# Reading a nanobody's interface with a maturase domain

The surface this nanobody covers is a stretch of helices and adjoining loops, rich in tyrosines and edged with charged side chains. It belongs to a group II intron maturase-specific domain-containing protein from Desulfobacter, and the sequence shown may be just one domain of that protein.

Target sequence: MRRSPRSGKWYPHTEPSKRSVERIKATVKRLTHRRRTPISVPNLIDEINYAIQGWSAYFHYKHSTKVLARVKWFTEERVRKHLCVRHKVRTRTNGYKRFSTDFLYNKLYLYRIPTYAKWKRA

Starting nanobody: EVQLVESGGGLVQAGGSLRLSCVASGITLSGRQLAWYRQPPGNERDWVATIYKGKTNYADSVKGRFTVSRDNAKNTLYLQMNSLEPEDTATYYCWDNYDEIWGQGTLVTVSS

Here is the predicted structure of the unmutated complex.
């Protein structure tokens, strides 16, 4: 982990490291593996939420928007793919219809990794 | 209309304590991912603490000193701040991840 912003003494202008991105993607991939279909969807989402919130909280997003958006999209795709497998939804088109982005966030309560514009506004 | 309103900030001496409150209207906080952030003077907003379904997580700089909690009956998020240090001086904001809403903030000043 790079220097934390918690003290305010300095905050390096850096994106998440390549290794940090690989680790969170690997975690999300592990949590969404098809062998985990016996885990309830609410519990699965909780585990994913804890992981991605913990990962995203320390990054200075001012210049990390593209990397954060990439992880956000990866997480969405992994969750959708997992839901499609467990519910036997066989086409990408039907997967997007049934498990839309709105569904993931507003019905399943997937954590919204902040983007620079929305997160910074008050 | 949906609003988050922080209160409880003020001037406190180092080593002291404060409890911040964030009262929500127009939404129900129960079950939501809620967080406290702070913005030191002249700096960006930094994450402080998150609460989600009874599980809490803290920035390393505040672990053991700060406690986030929620009172669902009062629709209020709290931040108990103990052993305050001058570097805790900041405007503190509550954040609702579900609706992506900030409060207006409450100023905490910690003097030595």
């Amino acid at each position: 982990m790079r220097r934390s912003p918690r003290s305010g003494k300095w905050y390096p202008h850096t994106e998440p490291s390549k290794r940090s991105v690989e680790r969170i993607k690997a975690t999300v991939k592990r949590l969404t593996h098809r062998r985990r279909t016996p885990i309830s969807v609410p519990n699965l989402i909780d585990e994913i939420n804890y992981a991605i919130q913990g990962w995203s909280a320390y990054f200075h997003y001012k210049h990390s928007t593209k990397v954060l958006a990439r992880v956000k999209w990866f997480t969405e795709e992994r969750v959708r793919k997992h839901l499609c497998v467990r519910h036997k939804v066989r086409t990408r088109t039907n997967g997007y219809k049934r498990f839309s982005t709105d569904f993931l966030y507003n019905k399943l309560y997937l954590y919204r990794i902040p983007t620079y514009a929305k997160w910074k506004r008050a | 209309e949906v609003q988050l309103v922080e209160s409880g900030g003020g001037l406190v001496q180092a080593g002291g304590s404060l409890r911040l409150s964030c009262v929500a209207s127009g939404i129900t906080l129960s079950g939501r991912q809620l967080a406290w952030y702070r913005q030191p003077p002249g700096n960006e907003r930094d994450w402080v603490a998150t609460i989600y379904k009874g599980k809490t997580n803290y920035a390393d700089s505040v672990k053991g000193r700060f406690t986030v909690s929620r009172d669902n009956a009062k629709n209020t998020l709290y931040l108990q701040m103990n052993s305050l240090e001058p570097e805790d001086t900041a405007t503190y904001y509550c954040w609702d991840n579900y609706d992506e809403i900030w409060g207006q903030g409450t100023l905490v000043t910690v003097s030595s």

All structures and outcomes here are model predictions, so experiments might tell a different story. Numbering is sequential along each chain and follows no antibody scheme. Every swap is made in the binder, and each variant is built from and compared with the incumbent, the best design so far.

## 1. Position 31

Q: What happens when CDR1 changes glycine 31 to arginine?

A: Predicted binding is much weaker, and the starting design stays. Gly31 has no lasting contact with the target, and with arginine the model cannot place the binder reliably. No lost contact explains this, though replacing glycine does restrict a loop's backbone.

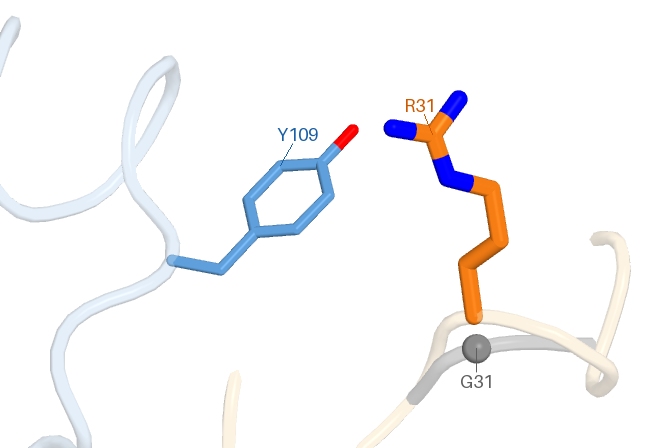
Glycine 31 to arginine is overlaid on the earlier design's pose near the target's Tyr109, with the old side chain gray, the new one orange and target residues blue. Each close-up shows one of several predicted models, with close polar atoms joined by dashes; the text follows the consensus of the predictions, so the two can differ.

## 2. Position 54

Q: How does glycine 54 to threonine fare in CDR2?

A: By the model, this variant is far less likely to bind, and it is dropped. Gly54 also makes no consistent contact, and the variant has no dependable binding position. The contacts leave the size of the loss unexplained.

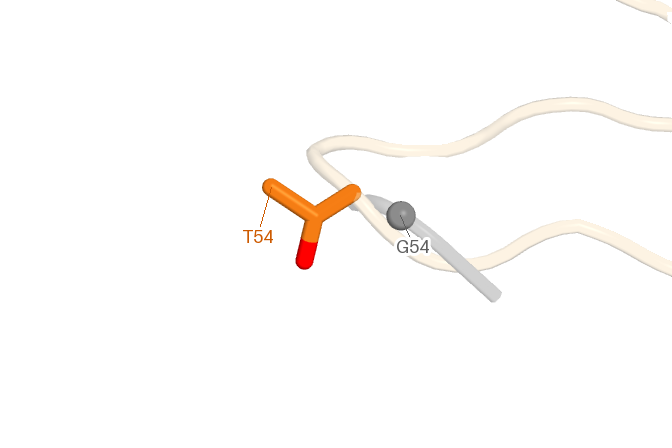
Glycine 54 to threonine is shown, with no target residue near enough to draw.

## 3. Position 98

Q: What does tyrosine 98 to asparagine do in CDR3?

A: It reduces predicted binding, so the incumbent remains. Tyr98 lies against the target's Asn106 and Tyr109, hydrogen-bonds to the backbone of Asn106, and uses its own backbone to bond with Arg112. With asparagine, the binder's placement becomes uncertain. A short amide probably cannot replace the broad face of a ring.

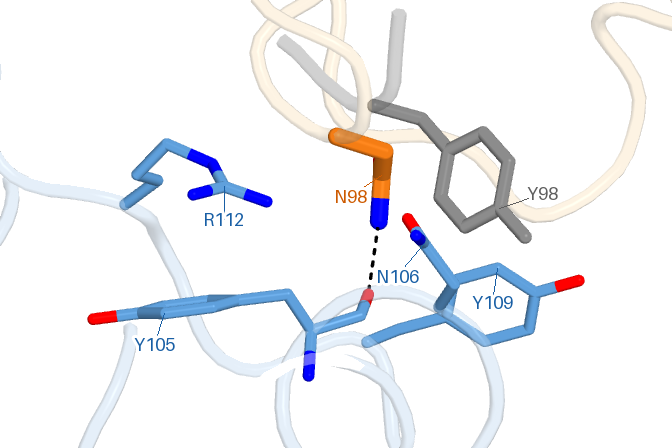
Tyrosine 98 to asparagine appears with the target's Tyr105, Asn106, Tyr109 and Arg112.

## 4. Positions 54, 95 and 98

Q: What comes of combining glycine 54 to threonine, tryptophan 95 to tyrosine and tyrosine 98 to histidine?

A: Predicted binding is improved, and all three swaps enter the new incumbent. His98 keeps the packing against the target's Asn106 and Tyr109 and the bond to Arg112, but lacks the hydrogen bond to Asn106. In CDR3, Trp95 grazes the target's Trp119, whereas Tyr95 has no regular partner. Neither does Thr54.

The binder repositions, and its Gln33 leaves the target's Asn49. These contacts do not explain the gain, and no single swap can take the credit. Thr54, costly alone, is evidently tolerated in this company.

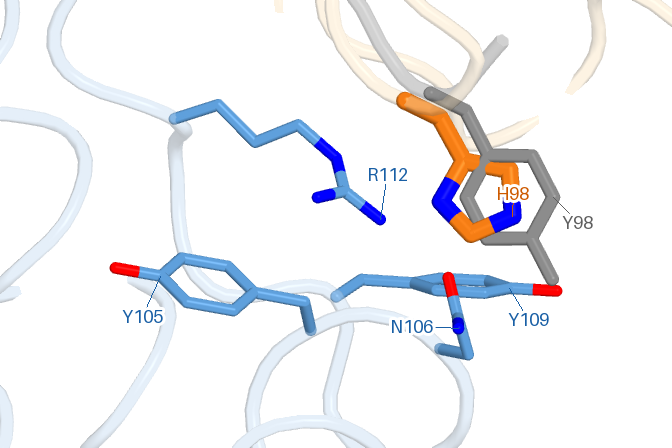
Tyrosine 98 to histidine is drawn beside the target's Tyr105, Asn106, Tyr109 and Arg112.

## 5. Position 98

Q: Where does histidine 98 to asparagine lead?

A: It leads to much weaker predicted binding and is discarded. His98 rests on the target's Asn106 and Tyr109, while the Asn98 variant cannot be docked with confidence. Asparagine has now fallen short of both tyrosine and histidine, which suggests that a flat aromatic ring matters here.

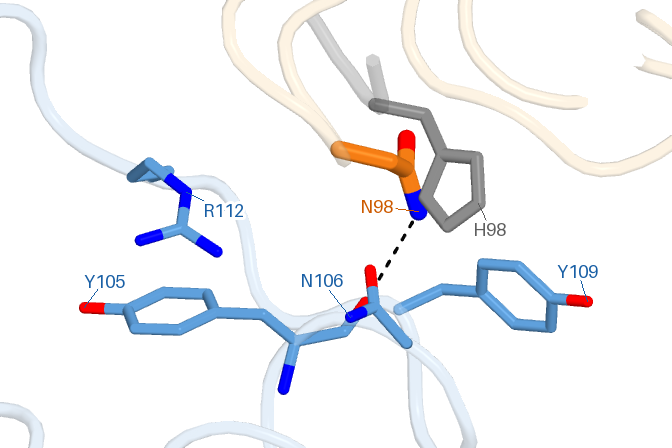
Histidine 98 to asparagine is shown among the target's Tyr105, Asn106, Tyr109 and Arg112.

## 6. Position 97

Q: Next door in CDR3, what is the effect of asparagine 97 to lysine?

A: The variant is far less likely to bind, by the model, and the incumbent holds. Asn97 fits against the target's Tyr111 and Arg112 and hydrogen-bonds to the latter's backbone. No reliable arrangement emerges with lysine. Its long chain may be unable to reproduce that close bond, and it brings positive charge toward an arginine.

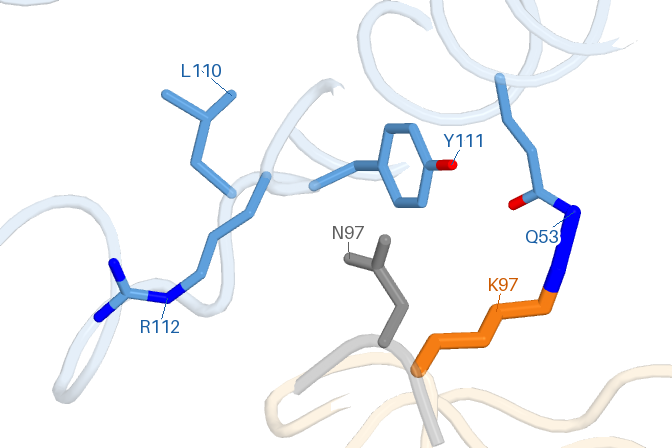
Asparagine 97 to lysine appears with the target's Gln53, Leu110, Tyr111 and Arg112.

## 7. Position 59

Q: How does the design respond to alanine 59 to lysine in CDR2?

A: Predicted binding is essentially unchanged, and alanine stays. Ala59 only brushes the target's Tyr58. With lysine the binder moves, and the new side chain finds no stable partner. This position seems to contribute little.

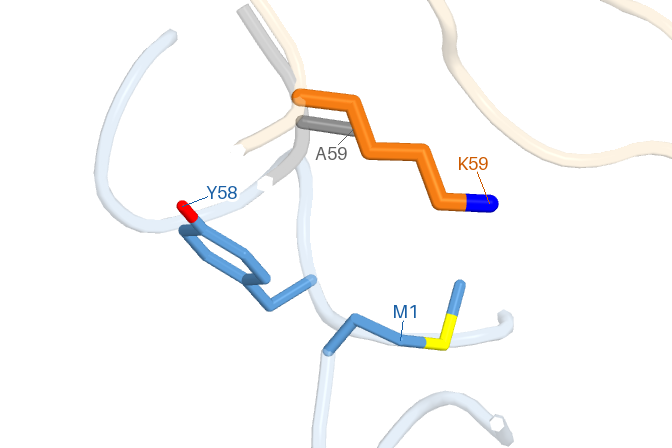
Alanine 59 to lysine is drawn with the target's Met1 and Tyr58.

## 8. Position 32

Q: What follows from arginine 32 to lysine in CDR1?

A: The variant is about as likely to bind, by the model, so it is not adopted. Arg32 has no persistent contact, and Lys32, which keeps the charge, just reaches the target's Tyr109. The binder's Glu100 gains a salt bridge to the target's Arg112, while its Asp60 loses a backbone hydrogen bond to the target's Tyr58. These changes may offset each other.

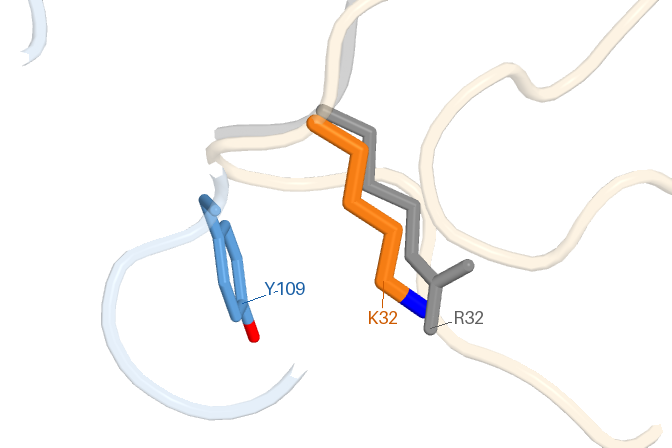
Arginine 32 to lysine is shown next to the target's Tyr109.

## 9. Position 52

Q: What does tyrosine 52 to leucine bring to CDR2?

A: Predicted binding is stronger, making this the incumbent. Tyr52 touches and hydrogen-bonds to the target's Asp46 and Asn49, and its backbone bonds to Tyr50. Leucine gives up those bonds and nestles against Tyr50.

Elsewhere, the binder's Asn57 also meets Tyr50, and its Gln33 bonds to the backbone of the target's Tyr109. A smaller, nonpolar side chain may let the neighbors sit better, outweighing the lost hydrogen bonds.

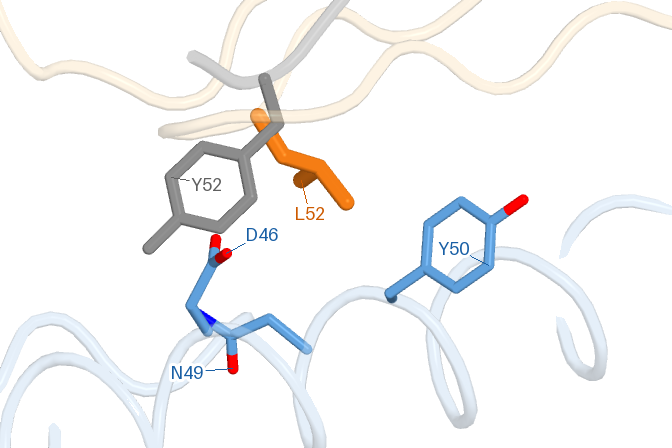
Tyrosine 52 to leucine appears with the target's Asp46, Asn49 and Tyr50.

## 10. Positions 33, 57 and 97

Q: How do glutamine 33 to methionine, asparagine 57 to tyrosine and asparagine 97 to aspartate fare together?

A: Predicted binding is sharply reduced, and none is kept. The swaps remove an amide from each CDR. Gln33 bonds to the backbone of the target's Tyr109, Asn57 to its Gln53 and the backbone of Tyr50, and Asn97 to the backbone of Arg112. The variant has no trustworthy docked structure. Disrupting several polar contacts could be the cause, but no one swap can be blamed.

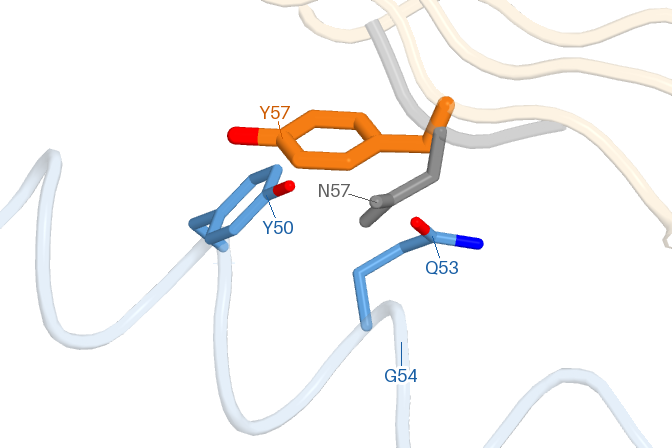
Asparagine 57 to tyrosine is overlaid on the earlier design's pose, beside the target's Tyr50, Gln53 and Gly54.

## 11. Position 100

Q: What happens with glutamate 100 to alanine in CDR3?

A: Predicted binding becomes much weaker, so glutamate stays. Glu100 leans on the target's Arg112 and forms a salt bridge with Lys118, whereas alanine merely touches Lys118. The binder shifts, and its His98 loses the backbone bond to Arg112. An acidic side chain probably helps hold CDR3 against this basic patch.

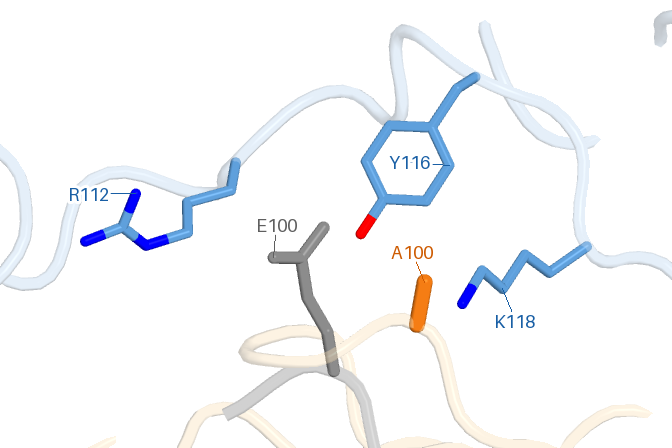
Glutamate 100 to alanine is drawn with the target's Arg112, Tyr116 and Lys118.

## 12. Position 54

Q: What is the result of threonine 54 to histidine?

A: The model finds the variant less likely to bind, and it is set aside. Thr54 lightly contacts the target's Asp46, while histidine holds on to nothing and the binder settles differently. The binder's Gln33 trades the target's Tyr109 for Arg112, its Tyr37 gains a bond to Tyr116, and its Glu44 loses hold of His60. The cost may lie in this wider rearrangement.

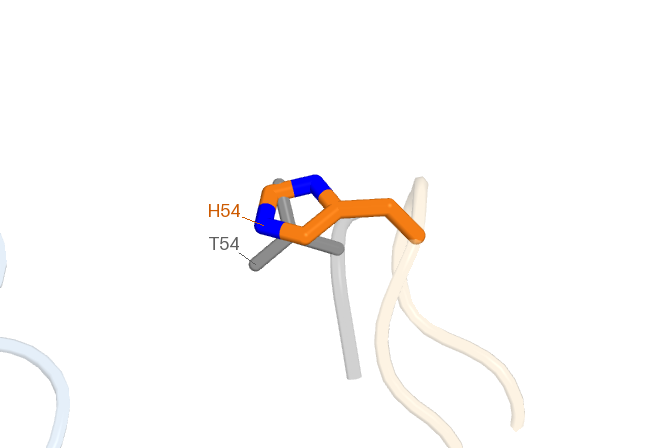
Threonine 54 to histidine is shown with the old binder overlaid on the new pose and no target residue close enough to draw.

## 13. Position 57

Q: What does asparagine 57 to methionine do in CDR2?

A: Predicted binding is reduced, and the incumbent stands. Asn57 sits against the target's Tyr50 and hydrogen-bonds to its backbone and to Gln53. Methionine makes neither bond and lies against Gln53 and Tyr111.

As the binder moves, its Gln33 switches from the target's Tyr109 to Leu110 and Arg112. Its framework residues Tyr37 and Trp47 part from the target's Trp119 and Tyr58, respectively. The small amide appears to keep the binder aligned.

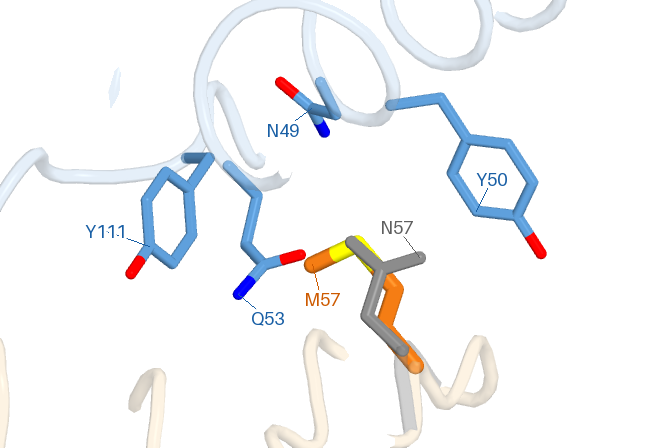
Asparagine 57 to methionine appears with the target's Asn49, Tyr50, Gln53 and Tyr111, the old binder overlaid on the new pose.

## 14. Position 54

Q: And how does threonine 54 to leucine compare?

A: Predicted binding stays about level, so threonine is retained. Both side chains skim the target's Asp46, and the binder's Trp47 loses contact with the target's Tyr58. A hydroxyl at position 54 seems dispensable in this design.

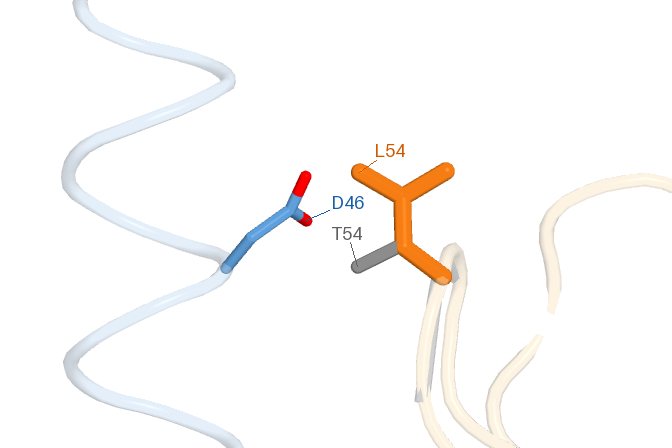
Threonine 54 to leucine is shown beside the target's Asp46.

## 15. Position 31

Q: What does glycine 31 to arginine do in the present incumbent?

A: It improves predicted binding and is carried forward. Gly31 now sits at the edge of the target's Tyr109, and arginine makes fuller contact, as its long chain and flat charged tip can with an aromatic ring. The binder's Tyr95 also comes to rest on the target's Trp119.

The same swap is very costly in the starting design. The intervening changes may have brought CDR1 to where arginine has a partner.

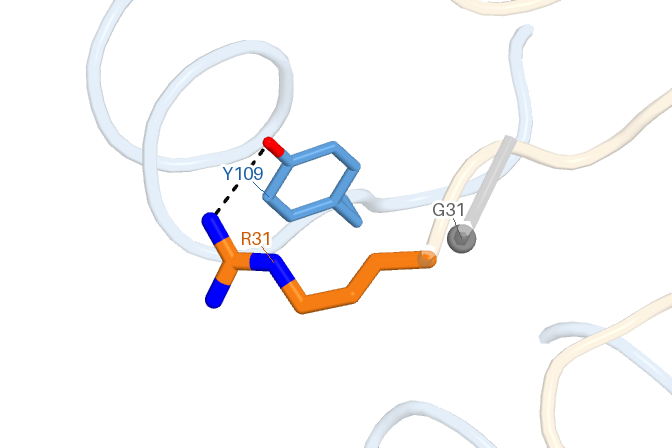
Glycine 31 to arginine is drawn against the target's Tyr109.

## 16. Position 33

Q: What is the effect of glutamine 33 to proline in CDR1?

A: The variant is more likely to bind, by the model, and becomes the incumbent. Proline keeps glutamine's contact with the target's Tyr111 but gives up the hydrogen bond to the Tyr109 backbone. The binder's Arg32 now lies against Tyr109, and its Lys53 gains contact with the target's Pro42 and a hydrogen bond to Asn43. Proline's rigid ring may hold the loop in a favorable shape.

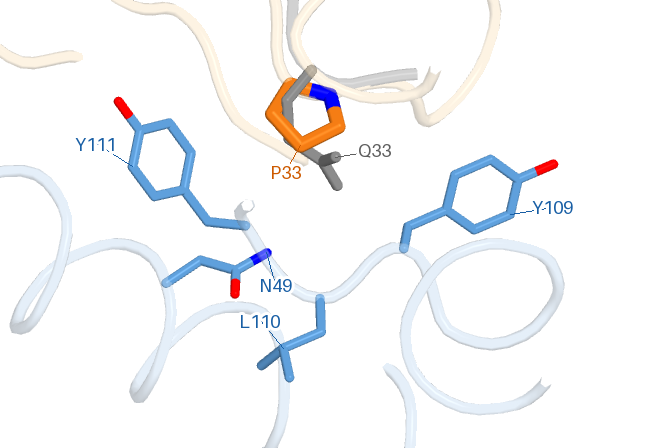
Glutamine 33 to proline appears with the target's Asn49, Tyr109, Leu110 and Tyr111.

## 17. Positions 32, 50 and 95

Q: What comes of arginine 32 to glutamine, threonine 50 to serine and tyrosine 95 to valine together?

A: Predicted binding is weaker, and the incumbent is kept. Gln32 has only a glancing contact with the target's Tyr109, where arginine sits more fully. In CDR2, Ser50 preserves threonine's contact and hydrogen bond with the target's Gln53, and Val95 still meets its Trp119. The binder's His98, however, loses both its contact with the target's Asn106 and a hydrogen bond it has by now formed there. A looser fit around Asn106 and Tyr109 may be responsible, though the swaps cannot be separated.

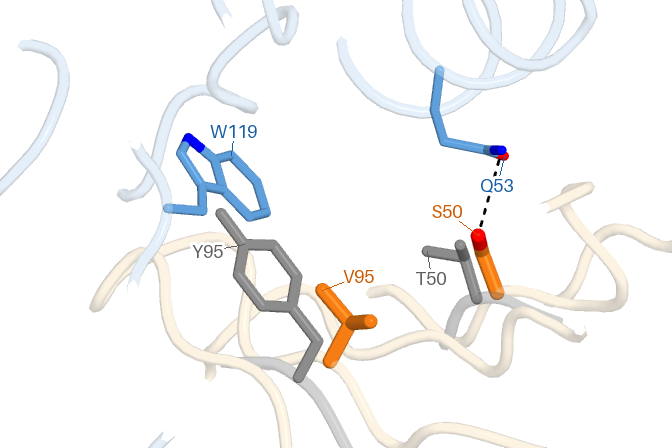
Threonine 50 to serine and tyrosine 95 to valine are shown with the target's Gln53 and Trp119.

## What this target wants

The best design overall is variant 16, which carries Arg31, Pro33, Leu52, Thr54, Tyr95 and His98. Its predicted binding is much stronger than the starting design's, and its interface is modelled with confidence.

Final nanobody: EVQLVESGGGLVQAGGSLRLSCVASGITLSRRPLAWYRQPPGNERDWVATILKTKTNYADSVKGRFTVSRDNAKNTLYLQMNSLEPEDTATYYCYDNHDEIWGQGTLVTVSS

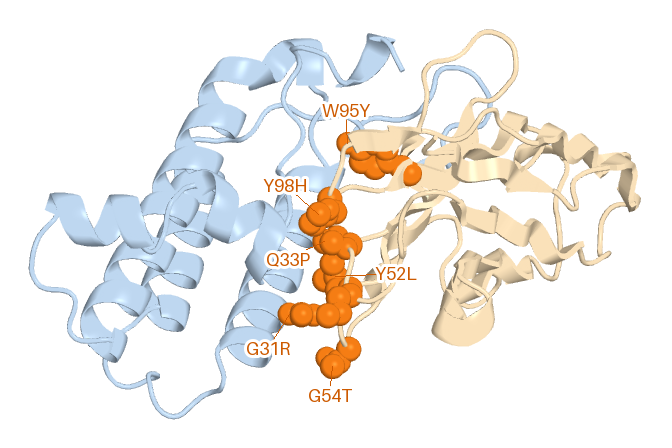
The final complex shows the target in pale blue and the binder in pale orange, with side chains that differ from the start as orange spheres.

Along the target's loop from Tyr109 to Arg112, the predictions favor an aromatic ring at binder position 98, a small amide at 97 and an acid at 100. In CDR1 they favor proline at 33 against the target's Tyr111 and, in the later design, arginine at 31 against its Tyr109.

On the target's helix around Tyr50 and Gln53, they favor a compact nonpolar residue at binder position 52 and a hydrogen-bonding amide at 57. The binder's Thr50 bonds to Gln53, and its Lys53, Thr54 and Lys55 gather around the target's Asp46. Its Tyr37, Tyr95 and Trp102 cover the target's Trp119.

The predictions disfavor asparagine at binder position 98, lysine at 97, alanine at 100, methionine at 57 and histidine at 54. They also favor judging each swap in context, since Arg31 and Thr54 each fare badly alone in the starting nanobody, yet both belong to the best design.